Side-chain swaps in a minibinder against an InsH transposase domain

The starting design is a 78-residue minibinder that rests its second and third helices on a mostly helical target, a transposase InsH N-terminal domain-containing protein from Bacillales. Every structure and effect described here comes from computer prediction, not from measurement.

Target sequence: MCNPKITSSNYNTEQATFPLALEEGTGVPLHQKASPTFIPYNNQQGFAIFDIQDLVPANHVARVIDEMVELMDDELFFAHSKGGGRSSFHPKMMTKVILYAYSKKIYSSRGIEETLTEHIPSIWLAAGQQPDHRTINRFRSDHLKTMMDSLFEQMIHQLIEQKGQSSP

Starting binder: QSEAVKEALKAAEELLELLDSGDDDMEKLIEKLFKISQQVTEIVEEHKDGGGDPEDIKELLYAFIKAMIKLFAKAKSQ

This is the structural model for those sequences.
């Protein structure tokens, strides 16, 4: 038969007075069985735990930036910060955040700081951390040039090696 | 903008056009990116007295970063 399992309809259907319905296979799409419903939502107060990366599409530019920066050699950072610096934000994280902001034409340190609360990709790249604009400025002055030089040289080398590895 | 910035920006925009047109000569694309990176490195070195806000080279940074991202994504999309 047809779809009996759901008879709830049985529904039954009481009613043949289906308004309209279809009563039949006219394909009359009277949603007579149910009123329209809306997906519930609550944007007020709430505790929520979710994996932020599920909110960043797999082909998003932020994921490319994440992979690109992760190719960098970590020893770069130790060469500049040898000797027990204080706890600070990870330089790769700071670089990812800044590169993402630049890819969106956001250049000011206050603008970059703002992305860390307004852009899900930036929040993801920063793992929810929120360096302020003074910290961002200091990182750009102290490290970004070196990070860009090295990121770039290492990325070029890896692209060339990947191509060479796929040749016969 | 200085002449060096204008030259690098033109090169980066040309690379972006090649990437957007679907050019798949990876050796050429990588070599172009490499040359642009050397120009950007020198420009950033000369500009470092400007501190943390790269006002004078914003267009170059945008174009260069976008080209890097697109070329890397192209190489990964095998």
């Amino acid at each position: 038969m047809c779809n009996p399992k759901i008879t709830s309809s049985n529904y039954n259907t009481e009613q043949a007075t289906f308004p309209l319905a279809l009563e039949e296979g006219t394909g009359v799409p009277l949603h007579q069985k149910a009123s329209p419903t809306f997906i519930p939502y609550n944007n007020q107060q709430g505790f929520a735990i979710f994996d932020i990366q599920d909110l960043v599409p797999a082909n998003h530019v932020a994921r490319v930036i994440d992979e690109m920066v992760e190719l960098m050699d970590d020893e770069l950072f130790f060469a500049h910060s040898k000797g027990g610096g204080r706890s600070s934000f990870h330089p790769k994280m700071m670089t990812k955040v800044i590169l993402y902001a630049y890819s969106k034409k956001i250049y000011s340190s206050r603008g970059i700081e703002e992305t860390l609360t307004e852009h899900i990709p930036s929040i993801w790249l920063a793992a929810g951390q929120q360096p302020d604009h003074r910290t961002i400025n200091r990182f750009r002055s102290d490290h970004l040039k070196t990070m860009m030089d090295s990121l770039f040289e290492q990325m070029i080398h890896q692209l060339i090696e990947q191509k060479g590895q796929s040749s016969p | 903008q200085s002449e060096a910035v204008k030259e690098a920006l033109k090169a980066a925009e040309e690379l972006l056009e090649l990437l957007d047109s679907g050019d798949d000569d990876m050796e050429k694309l990588i070599e172009k990116l490499f040359k642009i990176s050397q120009q950007v490195t020198e420009i950033v070195e000369e500009h470092k007295d400007g501190g943390g806000d790269p006002e004078d080279i914003k267009e170059l940074l945008y174009a260069f970063i976008k080209a890097m991202i697109k070329l890397f994504a192209k190489a990964k999309s095998q």

The binder's second helix lies along target K145, D149, F152 and I156. Its third runs from target Y107, past L99 and Y102, to a hydrophobic patch around V64, M68 and M155. Each variant is compared with the incumbent, the best design so far.

Is L33F+F34M+K76E a predicted upgrade? Binder L33 touches target F152 and I156, binder F34 touches I156, and binder K76 forms a salt bridge with target E67.

Result: No, a downgrade, with no reliable binding pose. K76E would replace attraction to target E67 with repulsion, though the other swaps may contribute.

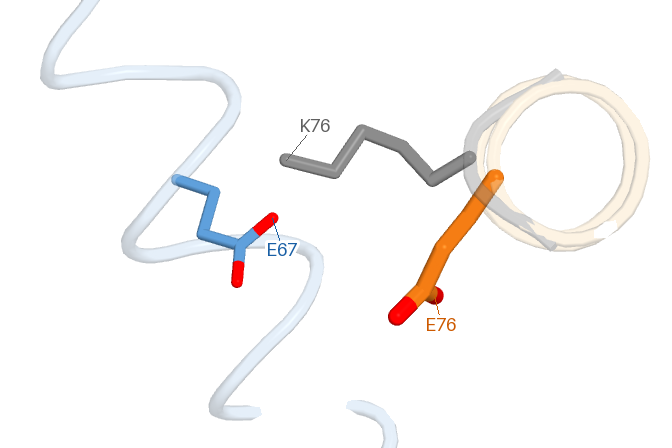
K76E near target E67, laid onto the incumbent's pose, with the old side chain gray, the new one orange and target residues blue. Only one of the repeated predictions is pictured each time, with dashes for its possible hydrogen bonds; the description keeps to bonds found in a majority of the models.

Would P54H+K58L+Y62H make the modelled binding worse or better? Binder P54 is in a loop with no stable target contact. Binder K58 lies against target Y107, with a backbone hydrogen bond, and binder Y62 meets target S103 and K105.

Result: Neither better nor worse. Binder L58 keeps the packing but loses the hydrogen bond, H62 adds target Y107 to its partners, and H54 stays clear. Losses and gains may cancel.

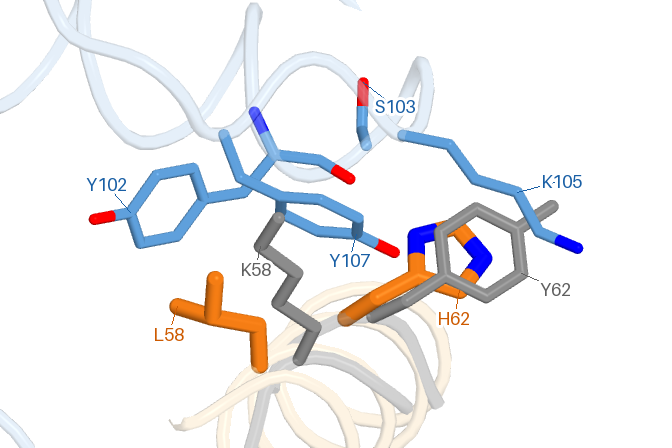
Y62H and K58L beside target Y102, S103, K105 and Y107.

Is E45Q+Y62N+F72V expected to hold the target more tightly? Binder E45 forms a salt bridge with target K145, and binder Y62 meets S103 and K105. Binder F72 nestles among target V64, E67, M68, L71 and M155.

Result: Seemingly not; its predicted grip loosens greatly, and no dependable pose emerges. Losing two aromatic rings and a charge pair together leaves several possible causes.

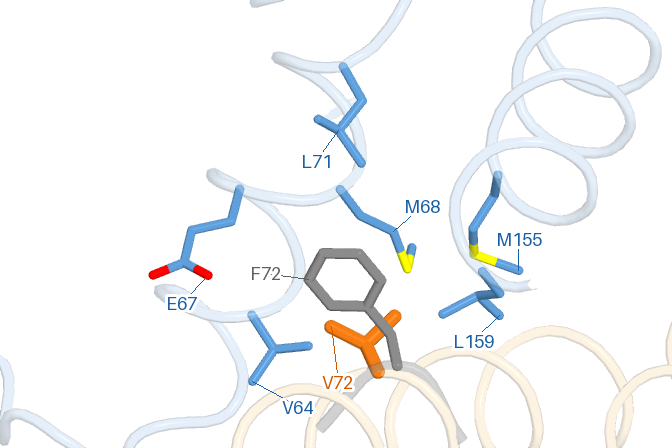
F72V laid onto the incumbent's pose, among target V64, E67, M68, L71 and M155.

What is the computed verdict on K58F+M68L+F72L: help, hindrance or neither? Binder K58 contacts target Y107, binder M68 touches target M68, F152 and M155, and binder F72 occupies the neighboring hydrophobic patch.

Result: A large hindrance, with the binder's placement uncertain. All the new side chains are hydrophobic, so greasiness alone seems insufficient; shape probably matters too.

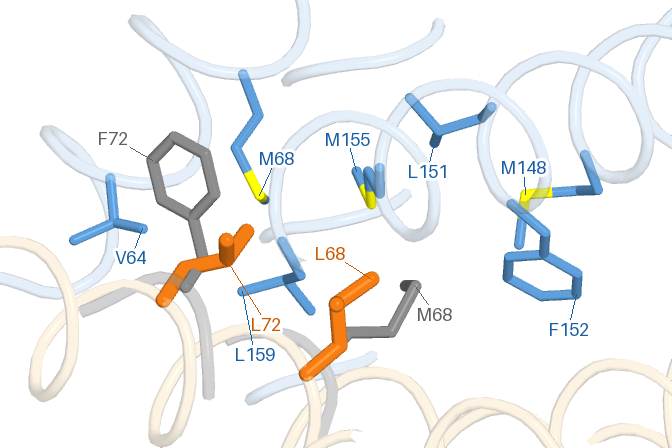
F72L and M68L near target V64, M68, F152 and M155.

Is F34V+Y62L+F72T predicted to be a better, worse or equivalent binder? Binder F34 rests on target I156, Y62 on target S103 and K105, and F72 on the patch around target M68.

Result: A much worse binder, with no convincing pose. Each swap trades a ring for something smaller. Replacing binder F72 recurs in the large losses, but has not been isolated.

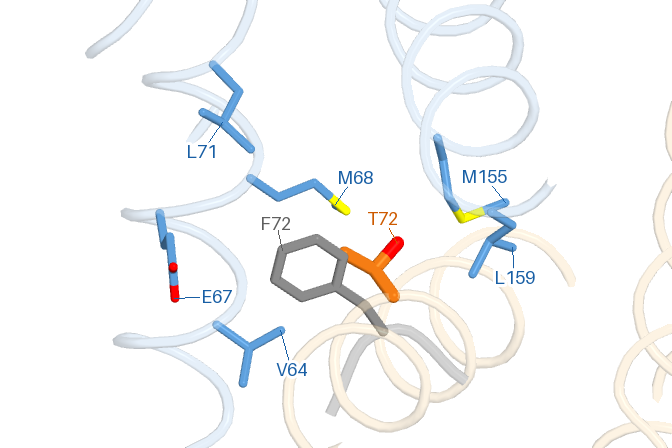
F72T among target V64, E67, M68, L71 and M155.

Does predicted binding rise after M68L alone? Binder M68 sits against target M68, F152 and M155.

Result: No, it stays flat. Leucine keeps both target methionines but loses F152. The salt bridge from binder E27 to target K163 also goes, as does binder F72's contact with target E67. A similarly sized hydrophobe seems adequate, so the earlier loss with K58F+M68L+F72L probably involves the other swaps.

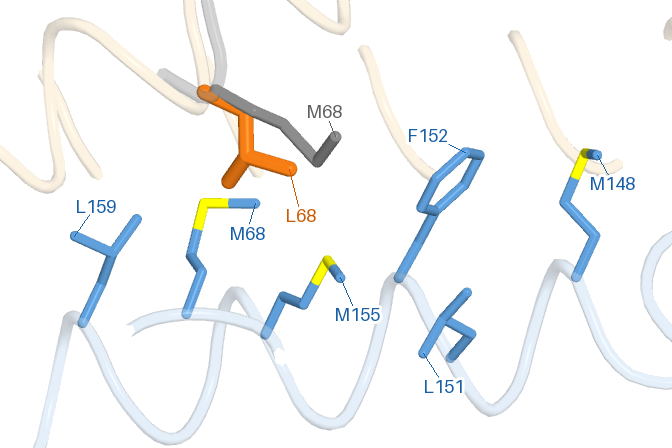
M68L near target M68, F152 and M155.

Is E27M+Y62L+L71E an upgrade in the model? Binder E27 pairs with target K163, binder Y62 meets S103 and K105, and binder L71 touches target L159.

Result: No, a severe downgrade, lacking a trustworthy pose. Putting a charge against target L159 is plausibly costly, but the lost ring and salt bridge could also matter.

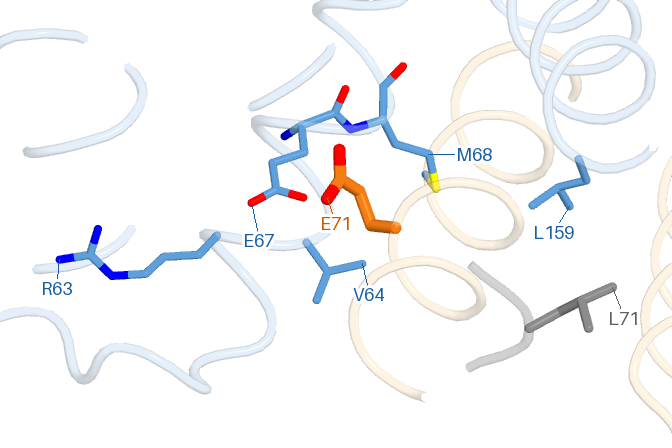
L71E laid onto the incumbent's pose, near target R63, V64, E67, M68 and L159.

Would F64Y make the computed binding worse or better? Binder F64, on the third helix, leans on target F152.

Result: Better, and this variant becomes the incumbent. The tyrosine rests on target M148 instead. Binder V44 gains target L144 and binder L61 gains target Y102, while binder F72 loses target V64. The added hydroxyl forms no identified hydrogen bond to the target, so the benefit may come from a resettling of the interface.

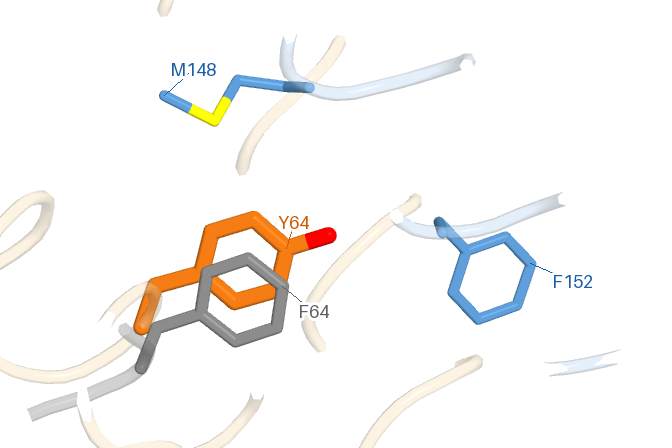
F64Y beside target M148 and F152.

Does K58Q give a tighter predicted hold? Binder K58 lies against target Y107 and shares a backbone hydrogen bond with it.

Result: Seemingly not; the modelled grip loosens. Glutamine preserves both interactions, but binder T41 loses its hydrogen bond to target D149, and binder V44 leaves target L144 and K145. The cost may therefore arise along the second helix.

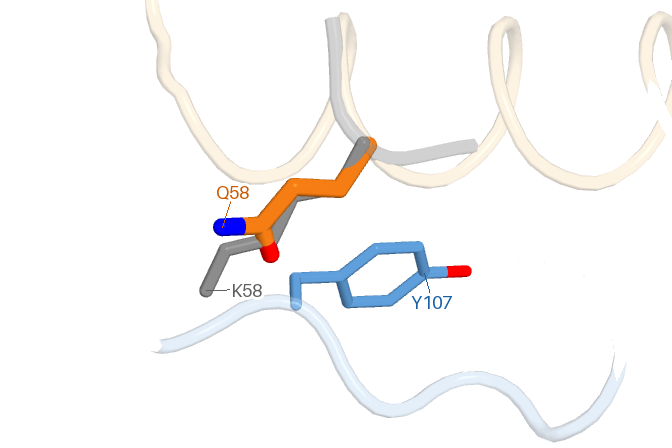
K58Q beside target Y107.

Is I65R+L71F+A75L predicted to help, hinder or do neither? Binder I65 sits against target L99, Y102 and M148, while binder L71 and A75 both touch target L159.

Result: A large hindrance, and the pose is unresolved. Arginine brings length and charge to a largely nonpolar site, and the other swaps may crowd target L159. Their effects cannot be separated.

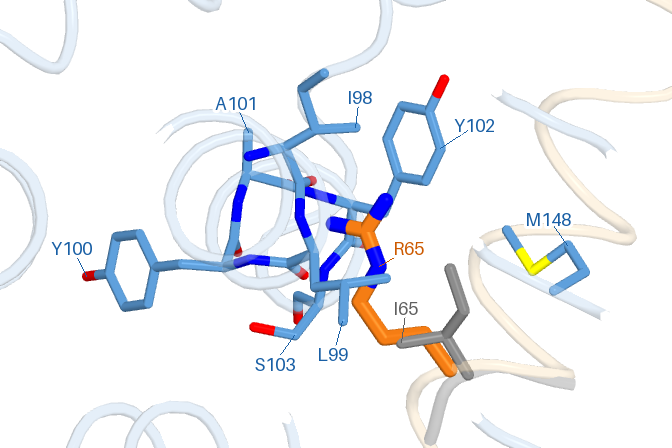
I65R laid onto the incumbent's pose, near target L99, Y102, S103 and M148.

How does A73L compare in the model: better binder, worse binder or equivalent? Binder A73 touches target V64.

Result: Worse binder. Leucine still touches V64, and binder F72 and K76 regain target V64 and E67 respectively. These gains do not explain the decline, although the extra bulk may fit awkwardly.

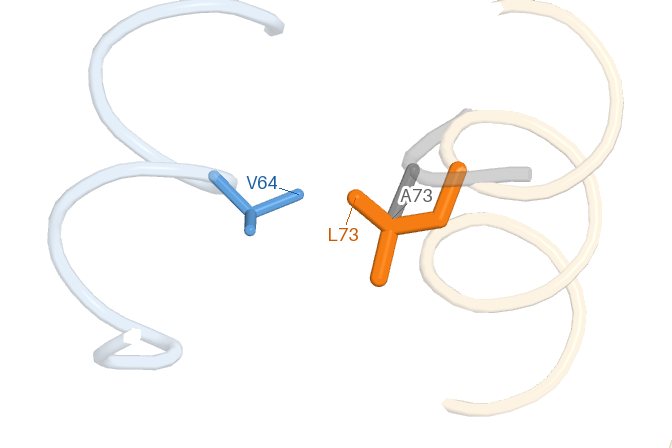
A73L beside target V64.

Does computed binding rise after Q38R? Binder Q38, on the second helix, has no lasting contact with the target.

Result: No, it falls. Arginine finds no steady partner either, so the contacts offer no explanation.

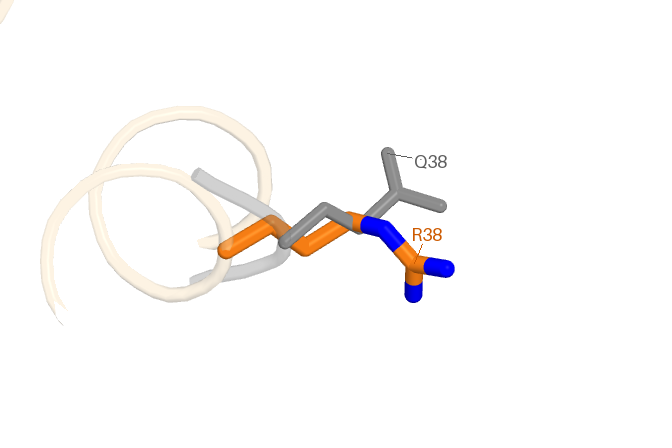
Q38R, with no target residue close enough to be drawn.

Is F34K+G52E+K58Q a predicted upgrade? In the incumbent, binder F34 touches target F152, binder G52 is in a loop without a steady partner, and binder K58 contacts target Y107.

Result: Yes, an upgrade, and all three swaps join F64Y in the incumbent. Binder K34 makes no steady contact, E52 reaches target S108, and Q58 keeps the interactions with Y107. Binder M68 and K76 also pick up target M68 and E67 respectively. Since K58Q alone lost ground, the gain presumably depends on one or both of its companions.

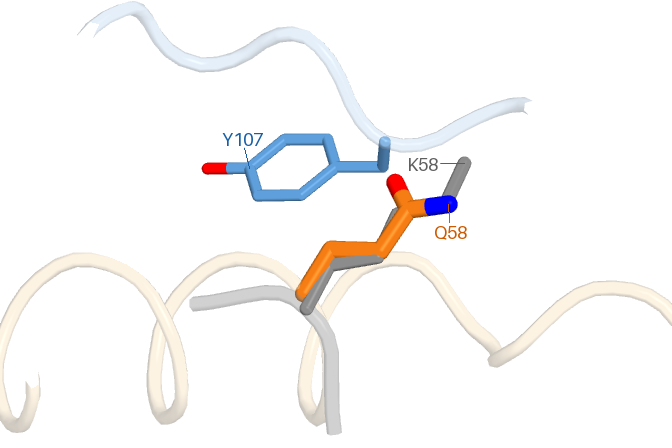
K58Q next to target Y107.

Would L33F make the expected binding worse or better? Binder L33 now has no consistent target contact.

Result: Neither. The ring only grazes target M155, and binder A75 gains a backbone hydrogen bond to target K163. Position 33 seems peripheral enough here to accept either hydrophobe.

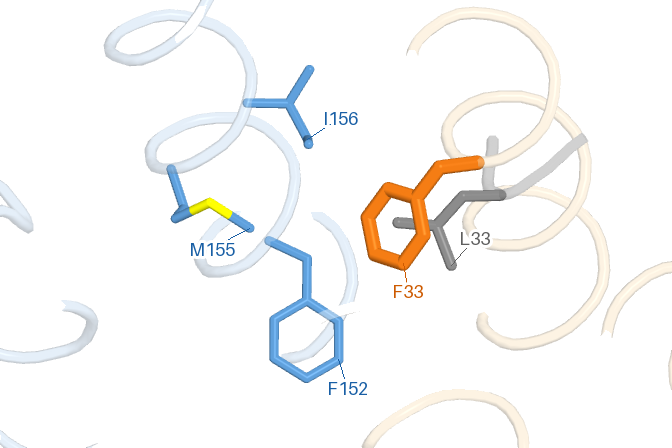
L33F near target F152, M155 and I156.

Is F72D modelled as holding on more tightly? Binder F72 lies among target V64, E67, M68, L71 and M155.

Result: Seemingly not; its predicted grip loosens greatly. Aspartate merely brushes target V64, M68, M155 and Q158, while binder K66 and K76 lose target S103 and E67 respectively. This single swap isolates the position. A short, charged side chain probably cannot cover the patch, and poorer coverage would also fit the earlier losses involving valine, leucine and threonine.

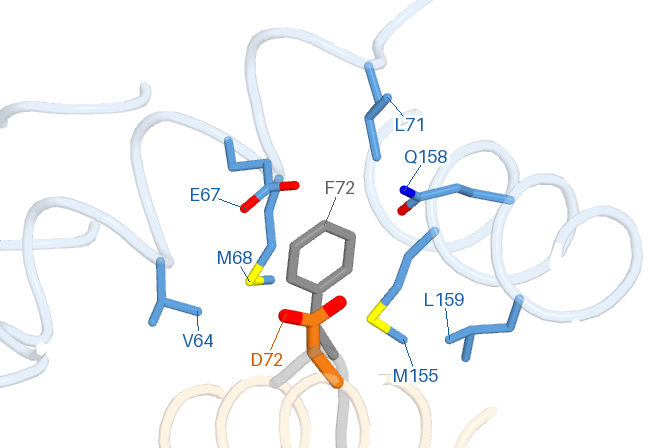
F72D among target V64, E67, M68, L71, M155 and Q158.

What is the predicted verdict on E45A+I69V+K76Q: help, hindrance or neither? Binder E45 currently lacks a stable partner, binder I69 touches target V61, V64 and I65, and binder K76 forms a salt bridge with target E67.

Result: A hindrance. Binder V69 keeps the same partners, but A45 only skims target K145 and Q76 only skims target Q158. Binder E59 gains a salt bridge with target K105, while binder K66 loses target S103. The missing bridge to E67 or valine's smaller volume could be responsible.

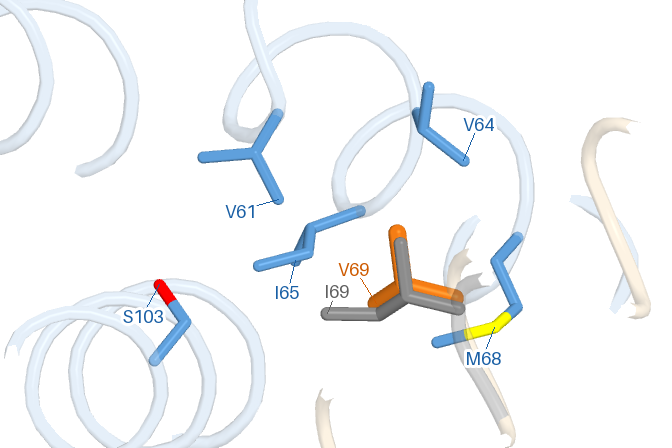
I69V near target V61, V64 and I65.

Is I65T computed to be a better, worse or equivalent binder? Binder I65 rests on target L99 and Y102.

Result: Better binder, and I65T is carried forward. Threonine keeps both partners and adds target S103, although binder M68 loses target M155. A small, branched, partly polar residue may suit this boundary between nonpolar and polar surface, though no hydrogen bond from it is identified.

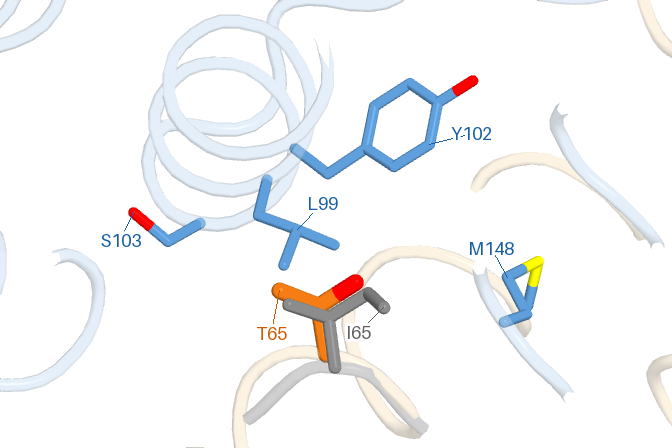
I65T beside target L99, Y102, S103 and M148.

Does predicted binding rise after K48M+M68L+K70Q? Binder K48, in a loop, grazes target S141, binder M68 touches target L151, and binder K70 has no steady partner.

Result: No, it stays flat, and the incumbent stands. Binder M48 meets target R140 and L144, L68 meets target M68 and M155, and Q70 stays clear. Binder L33 and D53 gain target M155 and S108 respectively, and binder G51 forms a backbone hydrogen bond with target N137. Extra contacts evidently need not improve the prediction.

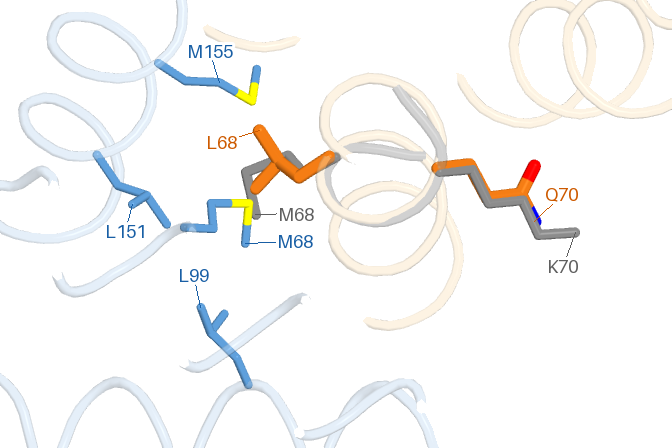
M68L and K70Q near target M68, L99, L151 and M155.

The best design is F34K+G52E+K58Q+F64Y+I65T, with a confidently modelled interface and far better predicted binding than the start.

Final binder: QSEAVKEALKAAEELLELLDSGDDDMEKLIEKLKKISQQVTEIVEEHKDGGEDPEDIQELLYAYTKAMIKLFAKAKSQ

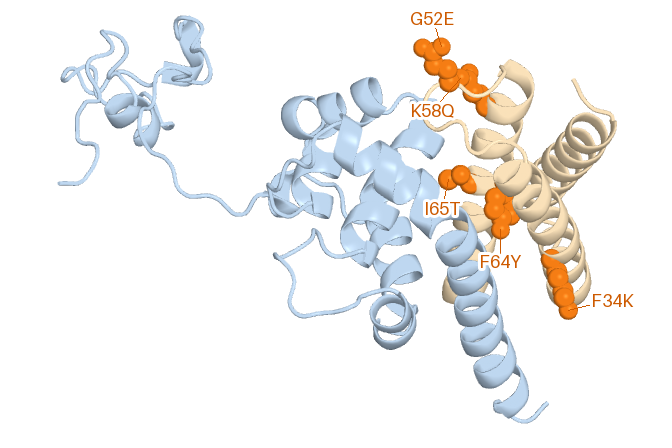
The final complex, target pale blue and binder pale orange, with side chains that differ from the start as orange spheres.

The predictions favor an interface carried largely by the binder's third helix. The clearest preference is for a large aromatic side chain at binder 72, covering target M68, L71 and M155. Tyrosine at binder 64 suits target M148, and threonine at binder 65 suits target L99, Y102 and S103. Binder 68 accepts methionine or leucine. The favored design keeps isoleucine at 69 and alanine at 73 against target V64, with Y62 and Q58 against target Y107, though glutamine gains only in combination. On the second helix, binder T41 hydrogen-bonds to target D149, and L33, K34 and S37 meet target F152 in the final model.

The predictions disfavor shrinking or charging binder F72, leucine at 73 and arginine at 38. Charges at binder 65 or 71 and removal of K76 are also suspect, although they appear only in combined swaps.